# Fitting a minibinder to the active-site face of ResA

The binder covers the face of ResA, a thiol-disulfide oxidoreductase from Bacillota, that surrounds its active-site cysteines. Here an exposed phenylalanine sits among loops offering backbone hydrogen bonds, with helices on either flank.

Target: MDERIFADYKLTLINIWATFCGPCLREMPDLGQLAADYADRGVQVVGIVVDVPQTSGAFSQDMVLTARDLVEQTGANYLHLLPSADLIAAKLSGVSSVPETIFVNNKGELVGQSYVGSHSGEEWSKMIDALLETAG

Starting binder, 84 residues: MFEELKKMSREDLEEFDNLLKMMSRENLYRMSEEKKEEIRRVQKRFFEKHPDFKRLKEKYGGDEEEFFSRFGVVYISYALAAAQ

Predicted complex (target, then binder):
């Protein structure tokens, strides 16, 4: 993962999701709203769509279109990353459920804890506000 | 879960892969109630045909969504690692 994408933000919410995951899709509209609401406070939202690999095959293109359609329909209009080979080997071996959410600072270092399962926009807002207070 | 994947036949894993892709393409976010029922029937038939997967779902105690949220991502990690 290119840590330069985190550098301009105090806090990045990383949401790990999959296109077959109903609970993932149900929280994504709230995450899209959060991305808009917190943009001027140094917070970004980034998605990682784990079932859409970075490959050039025809199947891979079909999955990319599926993921884009779901992002548009849910309103999760923020950056979504496709997993690279390194990310798949390092991160996916540790992911046993989706959705999973982690927070990182401007250096890409984990802050707080990971969160498994779908959460409401209000729950995410409380977590973000608490993390922003401790970060300064 | 990962160890149980290693014991499954290629044919069973391929059918599971096809089920996940069908779920992705059916747009789980905004589907009609009729389509939701159709998907549930397809899922039910899958578990009836594949007792290994049915046992896994029962072992983890969840409903279908919980099973796919957990075992689906473990399968994706396994399949991607095998493709490399």
């Amino acid at each position: 993962m290119d840590e330069r994408i985190f550098a301009d933000y105090k806090l990045t919410l990383i949401n790990i999701w999959a296109t077959f995951c109903g609970p993932c899709l149900r929280e994504m509209p709230d995450l899209g709203q959060l991305a808009a609401d917190y943009a001027d406070r140094g917070v970004q939202v980034v998605g990682i769509v784990v079932d859409v690999p970075q490959t050039s095959g025809a199947f891979s293109q079909d999955m990319v279109l599926t993921a884009r359609d779901l992002v548009e329909q849910t309103g999760a209009n923020y950056l979504h990353l496709l997993p690279s080979a390194d990310l798949i080997a390092a991160k996916l071996s540790g992911v046993s459920s989706v959705p999973e959410t982690i927070f990182v600072n401007n250096k890409g270092e984990l802050v707080g804890q990971s969160y498994v399962g779908s959460h409401s926009g209000e729950e995410w807002s409380k977590m973000i506000d608490a993390l922003l207070e401790t970060a300064g | 879960m990962f160890e149980e994947l290693k014991k499954m036949s290629r044919e069973d894993l391929e059918e599971f892969d096809n089920l996940l892709k069908m779920m992705s393409r059916e747009n789980l976010y905004r589907m009609s109630e009729e389509k939701k029922e159709e998907i549930r029937r397809v899922q039910k038939r899958f578990f009836e045909k594949h007792p290994d997967f049915k046992r896994l779902k029962e072992k983890y105690g969840g409903d279908e969504e919980e099973f796919f949220s957990r075992f689906g991502v473990v399968y994706i990690s396994y399949a991607l690692a095998a493709a490399q």

All structures here are models, and every verdict on binding is a prediction drawn from them rather than a measurement.

The binder's helix 2 and the following loop meet target T19, F20 and the helices nearby. Its helix 5 runs from target P23 and R26, past the V95–V98 loop, to P53 and I88. Each mutant is made from the running best and compared with it.

## 1. L80Y

L80Y is predicted to be helpful. The leucine, on binder helix 5, rests against target P53 and I88. Tyrosine keeps those contacts, reaches P83 and hydrogen-bonds to the V50 backbone, so a ring with a polar tip seems to suit this site. Although binder R25 loses its salt bridge to target D62, the mutant becomes the running best.

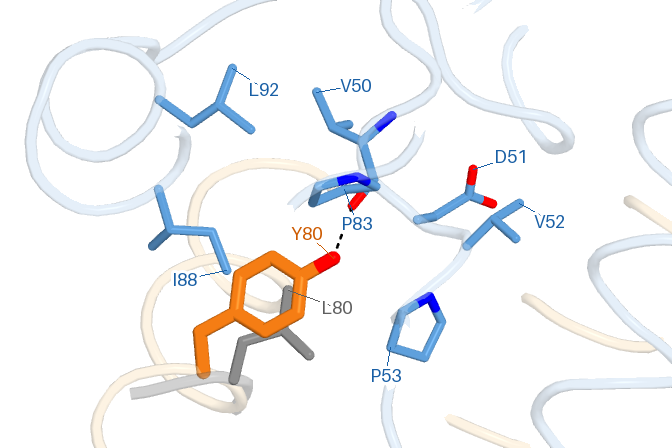
L80Y near target V50, P53, P83 and I88, with the old side chain gray, the new one orange and target residues blue. The close-ups each come from a single predicted structure, whose polar contacts are dashed; the text follows the consensus of the predictions, so the two can differ.

## 2. R70H/S77L

This helix 5 pair is predicted to be harmless, leaving binding about level. Histidine trades arginine's contact with target S97 for a hydrogen bond to the S96 backbone, and leucine settles against target L92 and V95, which serine only grazes. Binder V73 loses target V95, so gains and losses may cancel. Neither replacement is kept.

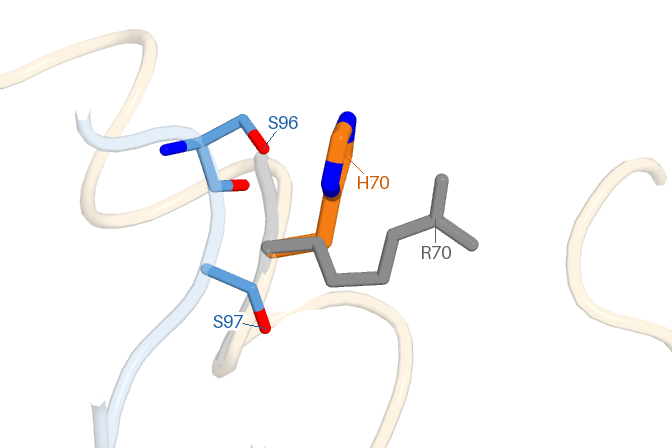
R70H beside target S96 and S97.

## 3. V73I

The model predicts V73I to be harmful. Binder V73, on helix 5, lies against the target's V95–V98 loop, and isoleucine keeps those contacts while adding V50. The extra contact brings no benefit, perhaps because added bulk stops the helix from seating closely.

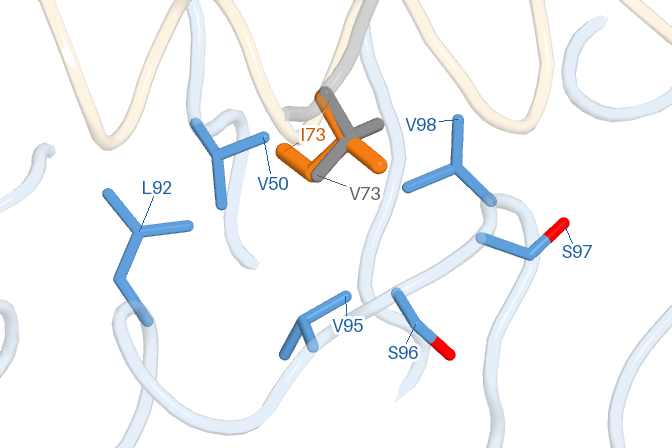
V73I against target V50 and V95–V98.

## 4. L28S/S77N

Together, L28S and S77N are predicted to be helpful. In the loop after binder helix 2, serine gives up leucine's contact with target F20, while neighboring N27 and Y29 gain hydrogen bonds to the target's C21 backbone and Q73, respectively. Asparagine at binder 77 bonds to the target's L92 and V95 backbone and touches S93, a natural role for an amide. The credit cannot be divided, and both replacements enter the running best.

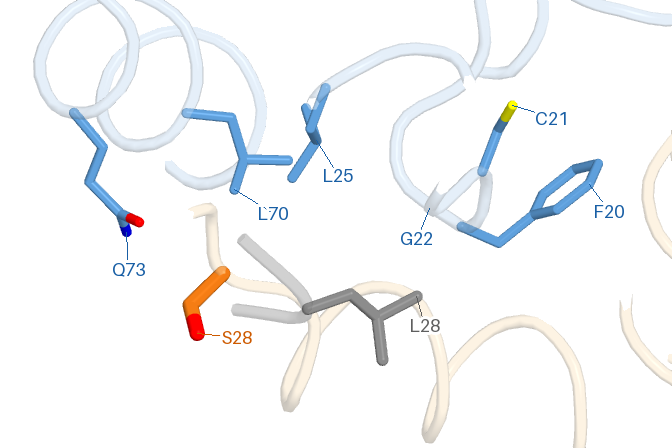
L28S near target F20, L25, L70 and Q73.

## 5. S69R/G72Q

S69R/G72Q is predicted to be very harmful, and the model cannot place the binder reliably. On helix 5, S69 normally hydrogen-bonds to the target's V98 backbone, with G72 just brushing target F20. Long side chains probably do not fit so close an approach, though either could be responsible.

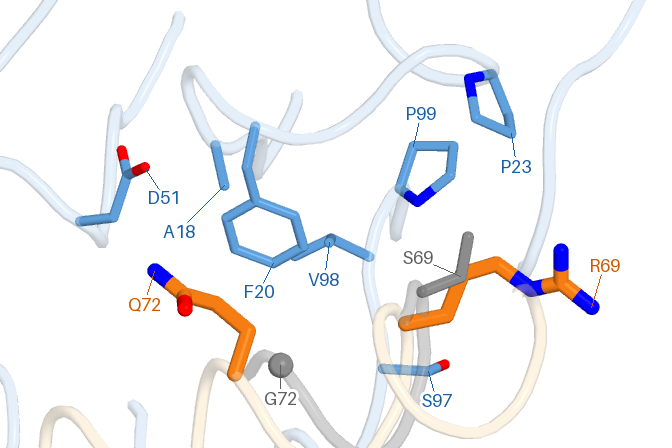
S69R/G72Q near target F20, P23 and V98.

## 6. K21L/R70Y

The prediction for K21L/R70Y is harmful. Leucine on binder helix 2 contacts target M63 in place of lysine's partner, F59, and tyrosine leans on target S96, which arginine hardly reaches. Binder N77 loses its bond to the target's L92 backbone, which may outweigh the new packing.

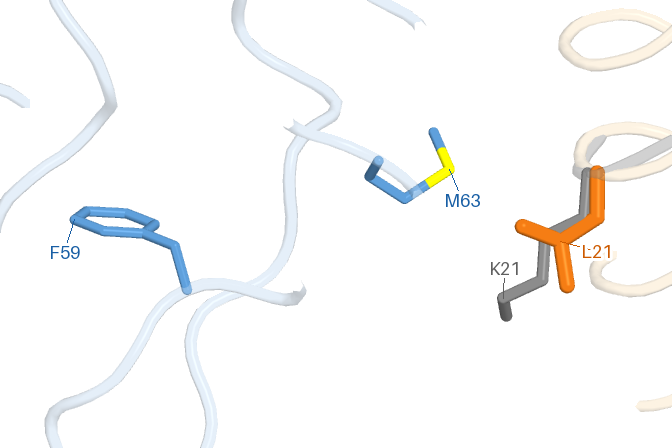
K21L beside target F59 and M63.

## 7. F68W/V73L

Combining F68W with V73L is predicted to be strongly harmful. Tryptophan, like phenylalanine, only skims target F20, and leucine loses target S96. Binder R25 regains its salt bridge, but N27 lets go of target C21, and Y29 of target P29 and T74. Crowding under helix 5 may shift the whole binder, in keeping with V73I.

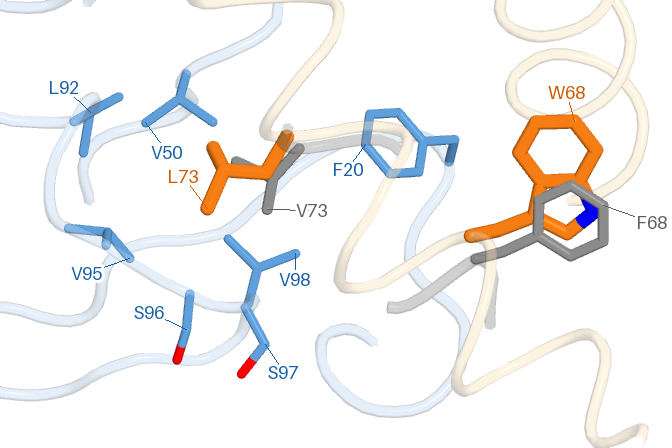
F68W/V73L near target F20 and V95–V98.

## 8. S69F/N77M

Predicted binding suffers great harm from S69F/N77M, with no trustworthy docking. Both replacements put hydrophobic side chains where binder residues bond to the target's backbone: at V98 for S69, and at L92 and V95 for N77. Lost polar partners and added bulk are plausible causes.

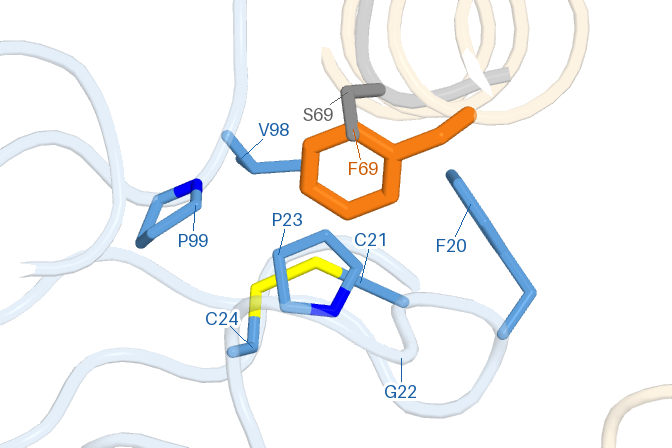
S69F laid onto the earlier design's pose, near target F20–C24 and V98.

## 9. K21Y/I76L

K21Y/I76L is predicted to be severely harmful. Locally it looks richer: tyrosine keeps target F59, adds M63 and hydrogen-bonds to D62, while leucine on helix 5 adds target F20 and V50 to D51. However, binder N27 and Y29 lose their hydrogen bonds to target C21 and Q73, suggesting that the new contacts come at that loop's expense.

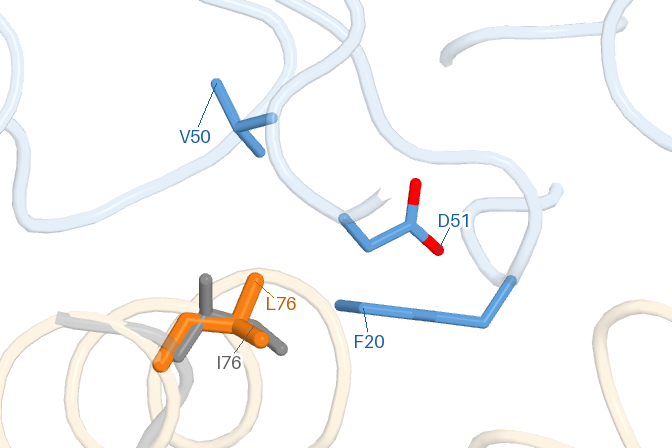
I76L beside target F20, V50 and D51.

## 10. S24Y/N27Q

A very harmful effect is predicted for S24Y/N27Q. Binder S24, on helix 2, hydrogen-bonds to target T19 and the F20 backbone; tyrosine instead lies against F20 and M63 and bonds to D51 and T66. The longer glutamine keeps target T19 but swaps C21 and L25 for L70. Binder S69 also loses a bond to target V98, so the shorter originals probably fit better.

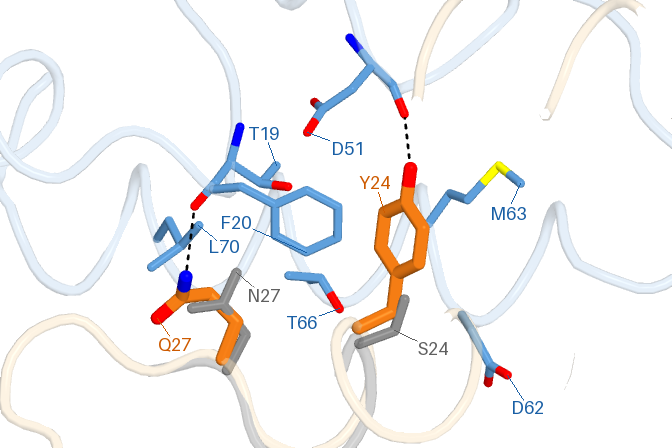
S24Y/N27Q near target T19, F20, M63 and L70, with the old binder laid onto the new pose.

## 11. S24F/S69A

S24F/S69A is predicted to be highly harmful and leaves the binder's placement uncertain. It removes the hydroxyls facing target T19 and F20 on one helix and target V98 on the other. Alanine adds no bulk, so the cause may be lost hydrogen bonding, the ring at binder 24, or both.

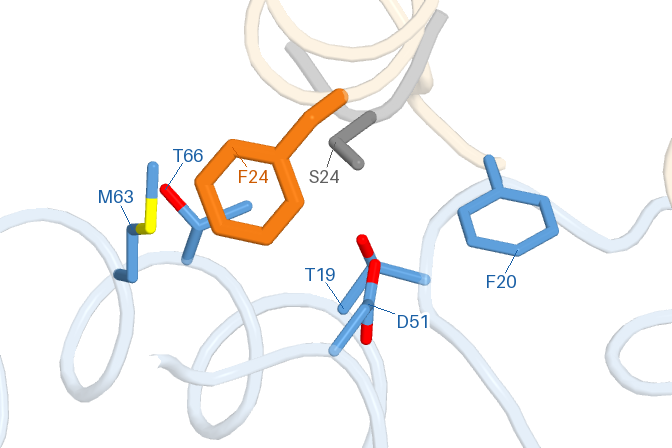
S24F near target T19, F20 and M63.

## 12. E65D/F68V

These helix 5 replacements are predicted to do substantial harm. Glutamate lies against target P23 and forms a salt bridge with R26, whereas aspartate holds neither, presumably because it is too short. Valine, like phenylalanine, remains marginal to target F20. Further along the helix, S69 and Y80 lose their bonds to target V98 and V50.

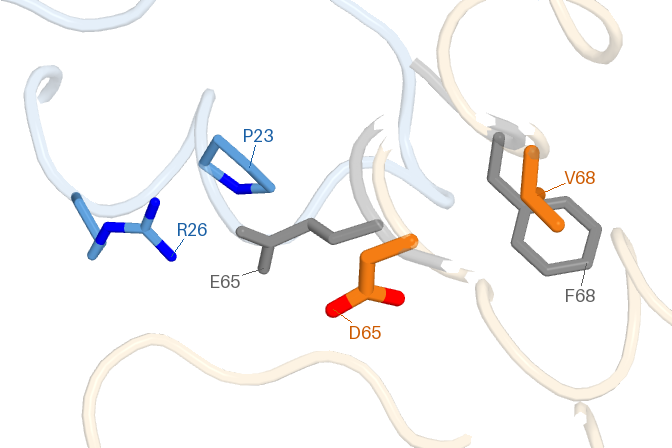
E65D/F68V with target P23 and R26.

## 13. M23F

M23F is predicted to be harmful. Methionine and phenylalanine both meet target F20 from binder helix 2, so the contacts do not explain the difference.

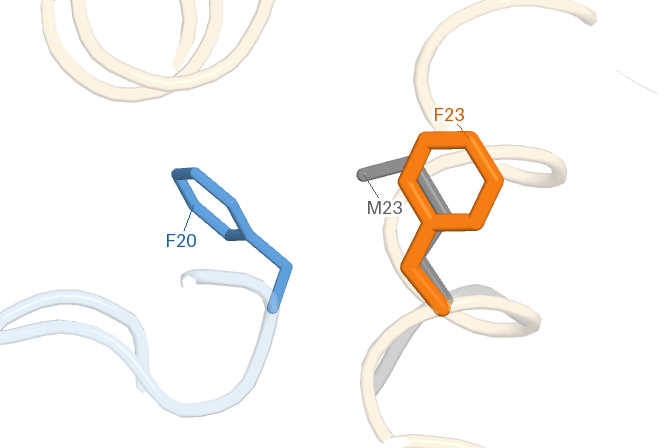
M23F beside target F20.

## 14. N27T/G72D

For N27T/G72D the predicted effect is very harmful, and no dependable complex emerges. Threonine removes the amide that bonds to the target's T19 and C21 backbone, while aspartate brings charge and bulk near target F20. Either could upset the fit.

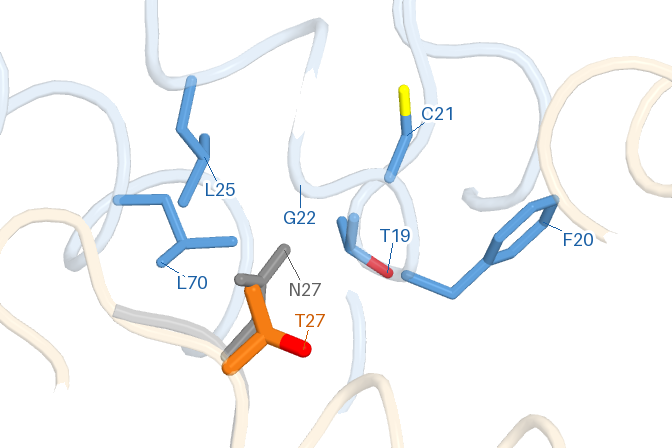
N27T laid onto the earlier design's pose, near target T19, C21 and L25.

## 15. E4D/V73A

E4D/V73A is predicted to be helpful. Binder position 4, on helix 1, has no lasting contact with the target in either form. Alanine keeps target S97 and V98 but gives up V95 and S96, and binder I76 now reaches target V50. A smaller side chain may let helix 5 sit closer, consistent with the isoleucine and leucine mutants, although V73A is not tested alone. Both replacements join the running best.

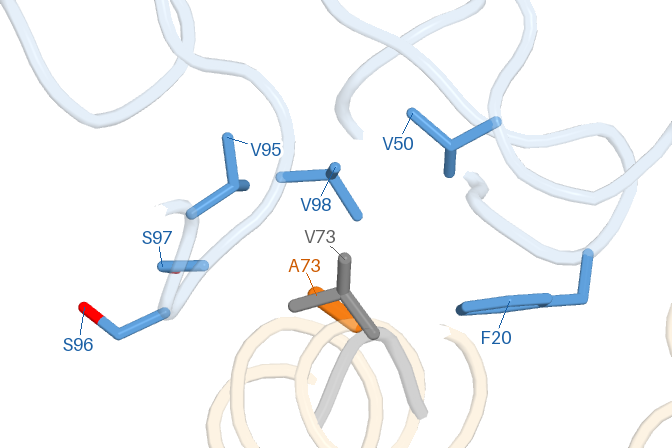
V73A near target V50 and V95–V98.

## 16. Y29K/E64L

Y29K/E64L is predicted to be harmful. In the binder loop, tyrosine rests on target P29 and T74 and makes a backbone hydrogen bond to Q73; lysine only grazes Q73. Binder N27 also loses its bond to target C21. Position 64 on helix 5 stays clear of the target, so the loop is the likelier cause.

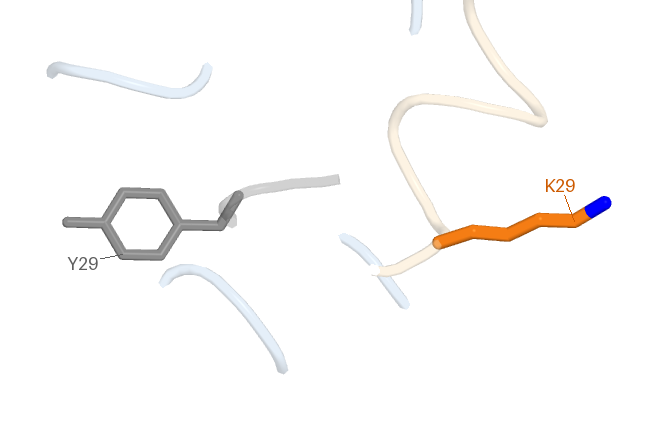
Y29K with the old binder laid onto the new pose and no target residue near enough to draw.

## 17. Y29K/F71M

With F71M as its partner, Y29K is predicted to be very harmful. Lysine holds target Q73 but loses P29 and T74. Binder N27 loses target C21, and I76 and Y80 both lose target V50, with Y80 moving toward P53 and Q54. Binder position 71 does not engage the target, so any effect of methionine is probably indirect, through the binder's own packing.

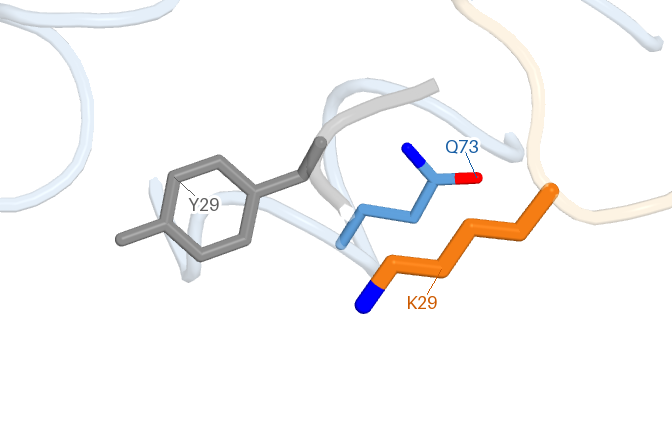
Y29K near target Q73, with the old binder laid onto the new pose.

## 18. Y29K

Alone, Y29K is predicted to be harmful. The contacts with target P29 and T74 vanish, as does binder N27's bond to target C21, and new contacts from binder S28 to target L70 and Q73 do not compensate. The ring seems both to cover this patch and to steady the loop.

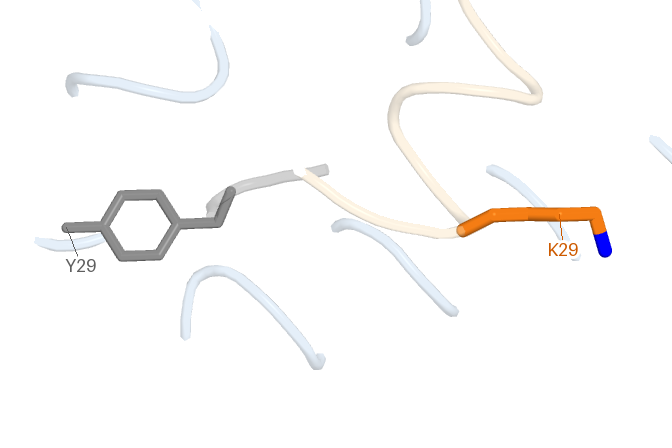
Y29K with the old binder laid onto the new pose; no target residue lies close enough to appear.

## What the target wants

The best design overall is mutant 15, carrying E4D/L28S/V73A/S77N/L80Y. Its interface is confidently modeled, and it is predicted to bind far better than the start.

Final binder: MFEDLKKMSREDLEEFDNLLKMMSRENSYRMSEEKKEEIRRVQKRFFEKHPDFKRLKEKYGGDEEEFFSRFGAVYINYAYAAAQ

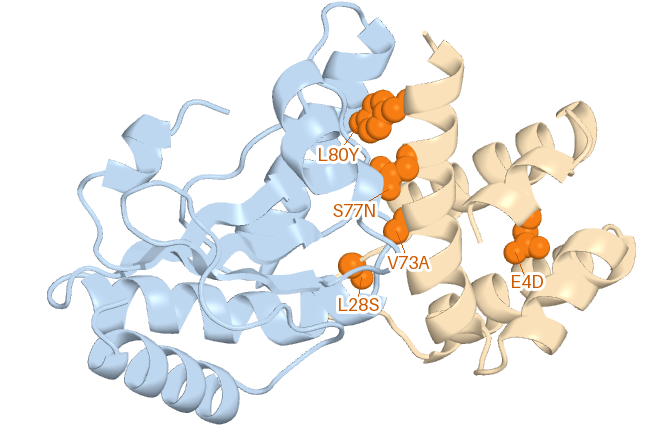
The final complex, target pale blue and binder pale orange, with side chains that differ from the start as orange spheres.

The predictions favor short polar binder residues against the target's exposed backbone: S24 and N27 at target T19–C21, S69 at target V98, and N77 at target L92 and V95. Around these they favor binder Y29 over target P29 and T74, Y80 by target V50, P83 and I88, and a glutamate at 65 long enough to reach target R26. Binder M23 suits target F20, I76 lies on target V50 and D51, and helix 5 appears to sit best with small residues at 72 and 73.

The predictions disfavor bulk at binder 24, 69, 72 and 73, phenylalanine at 23 and lysine at 29, though much of this evidence comes from paired replacements. Above all, they disfavor extra packing that costs the hydrogen bonds to the target's backbone.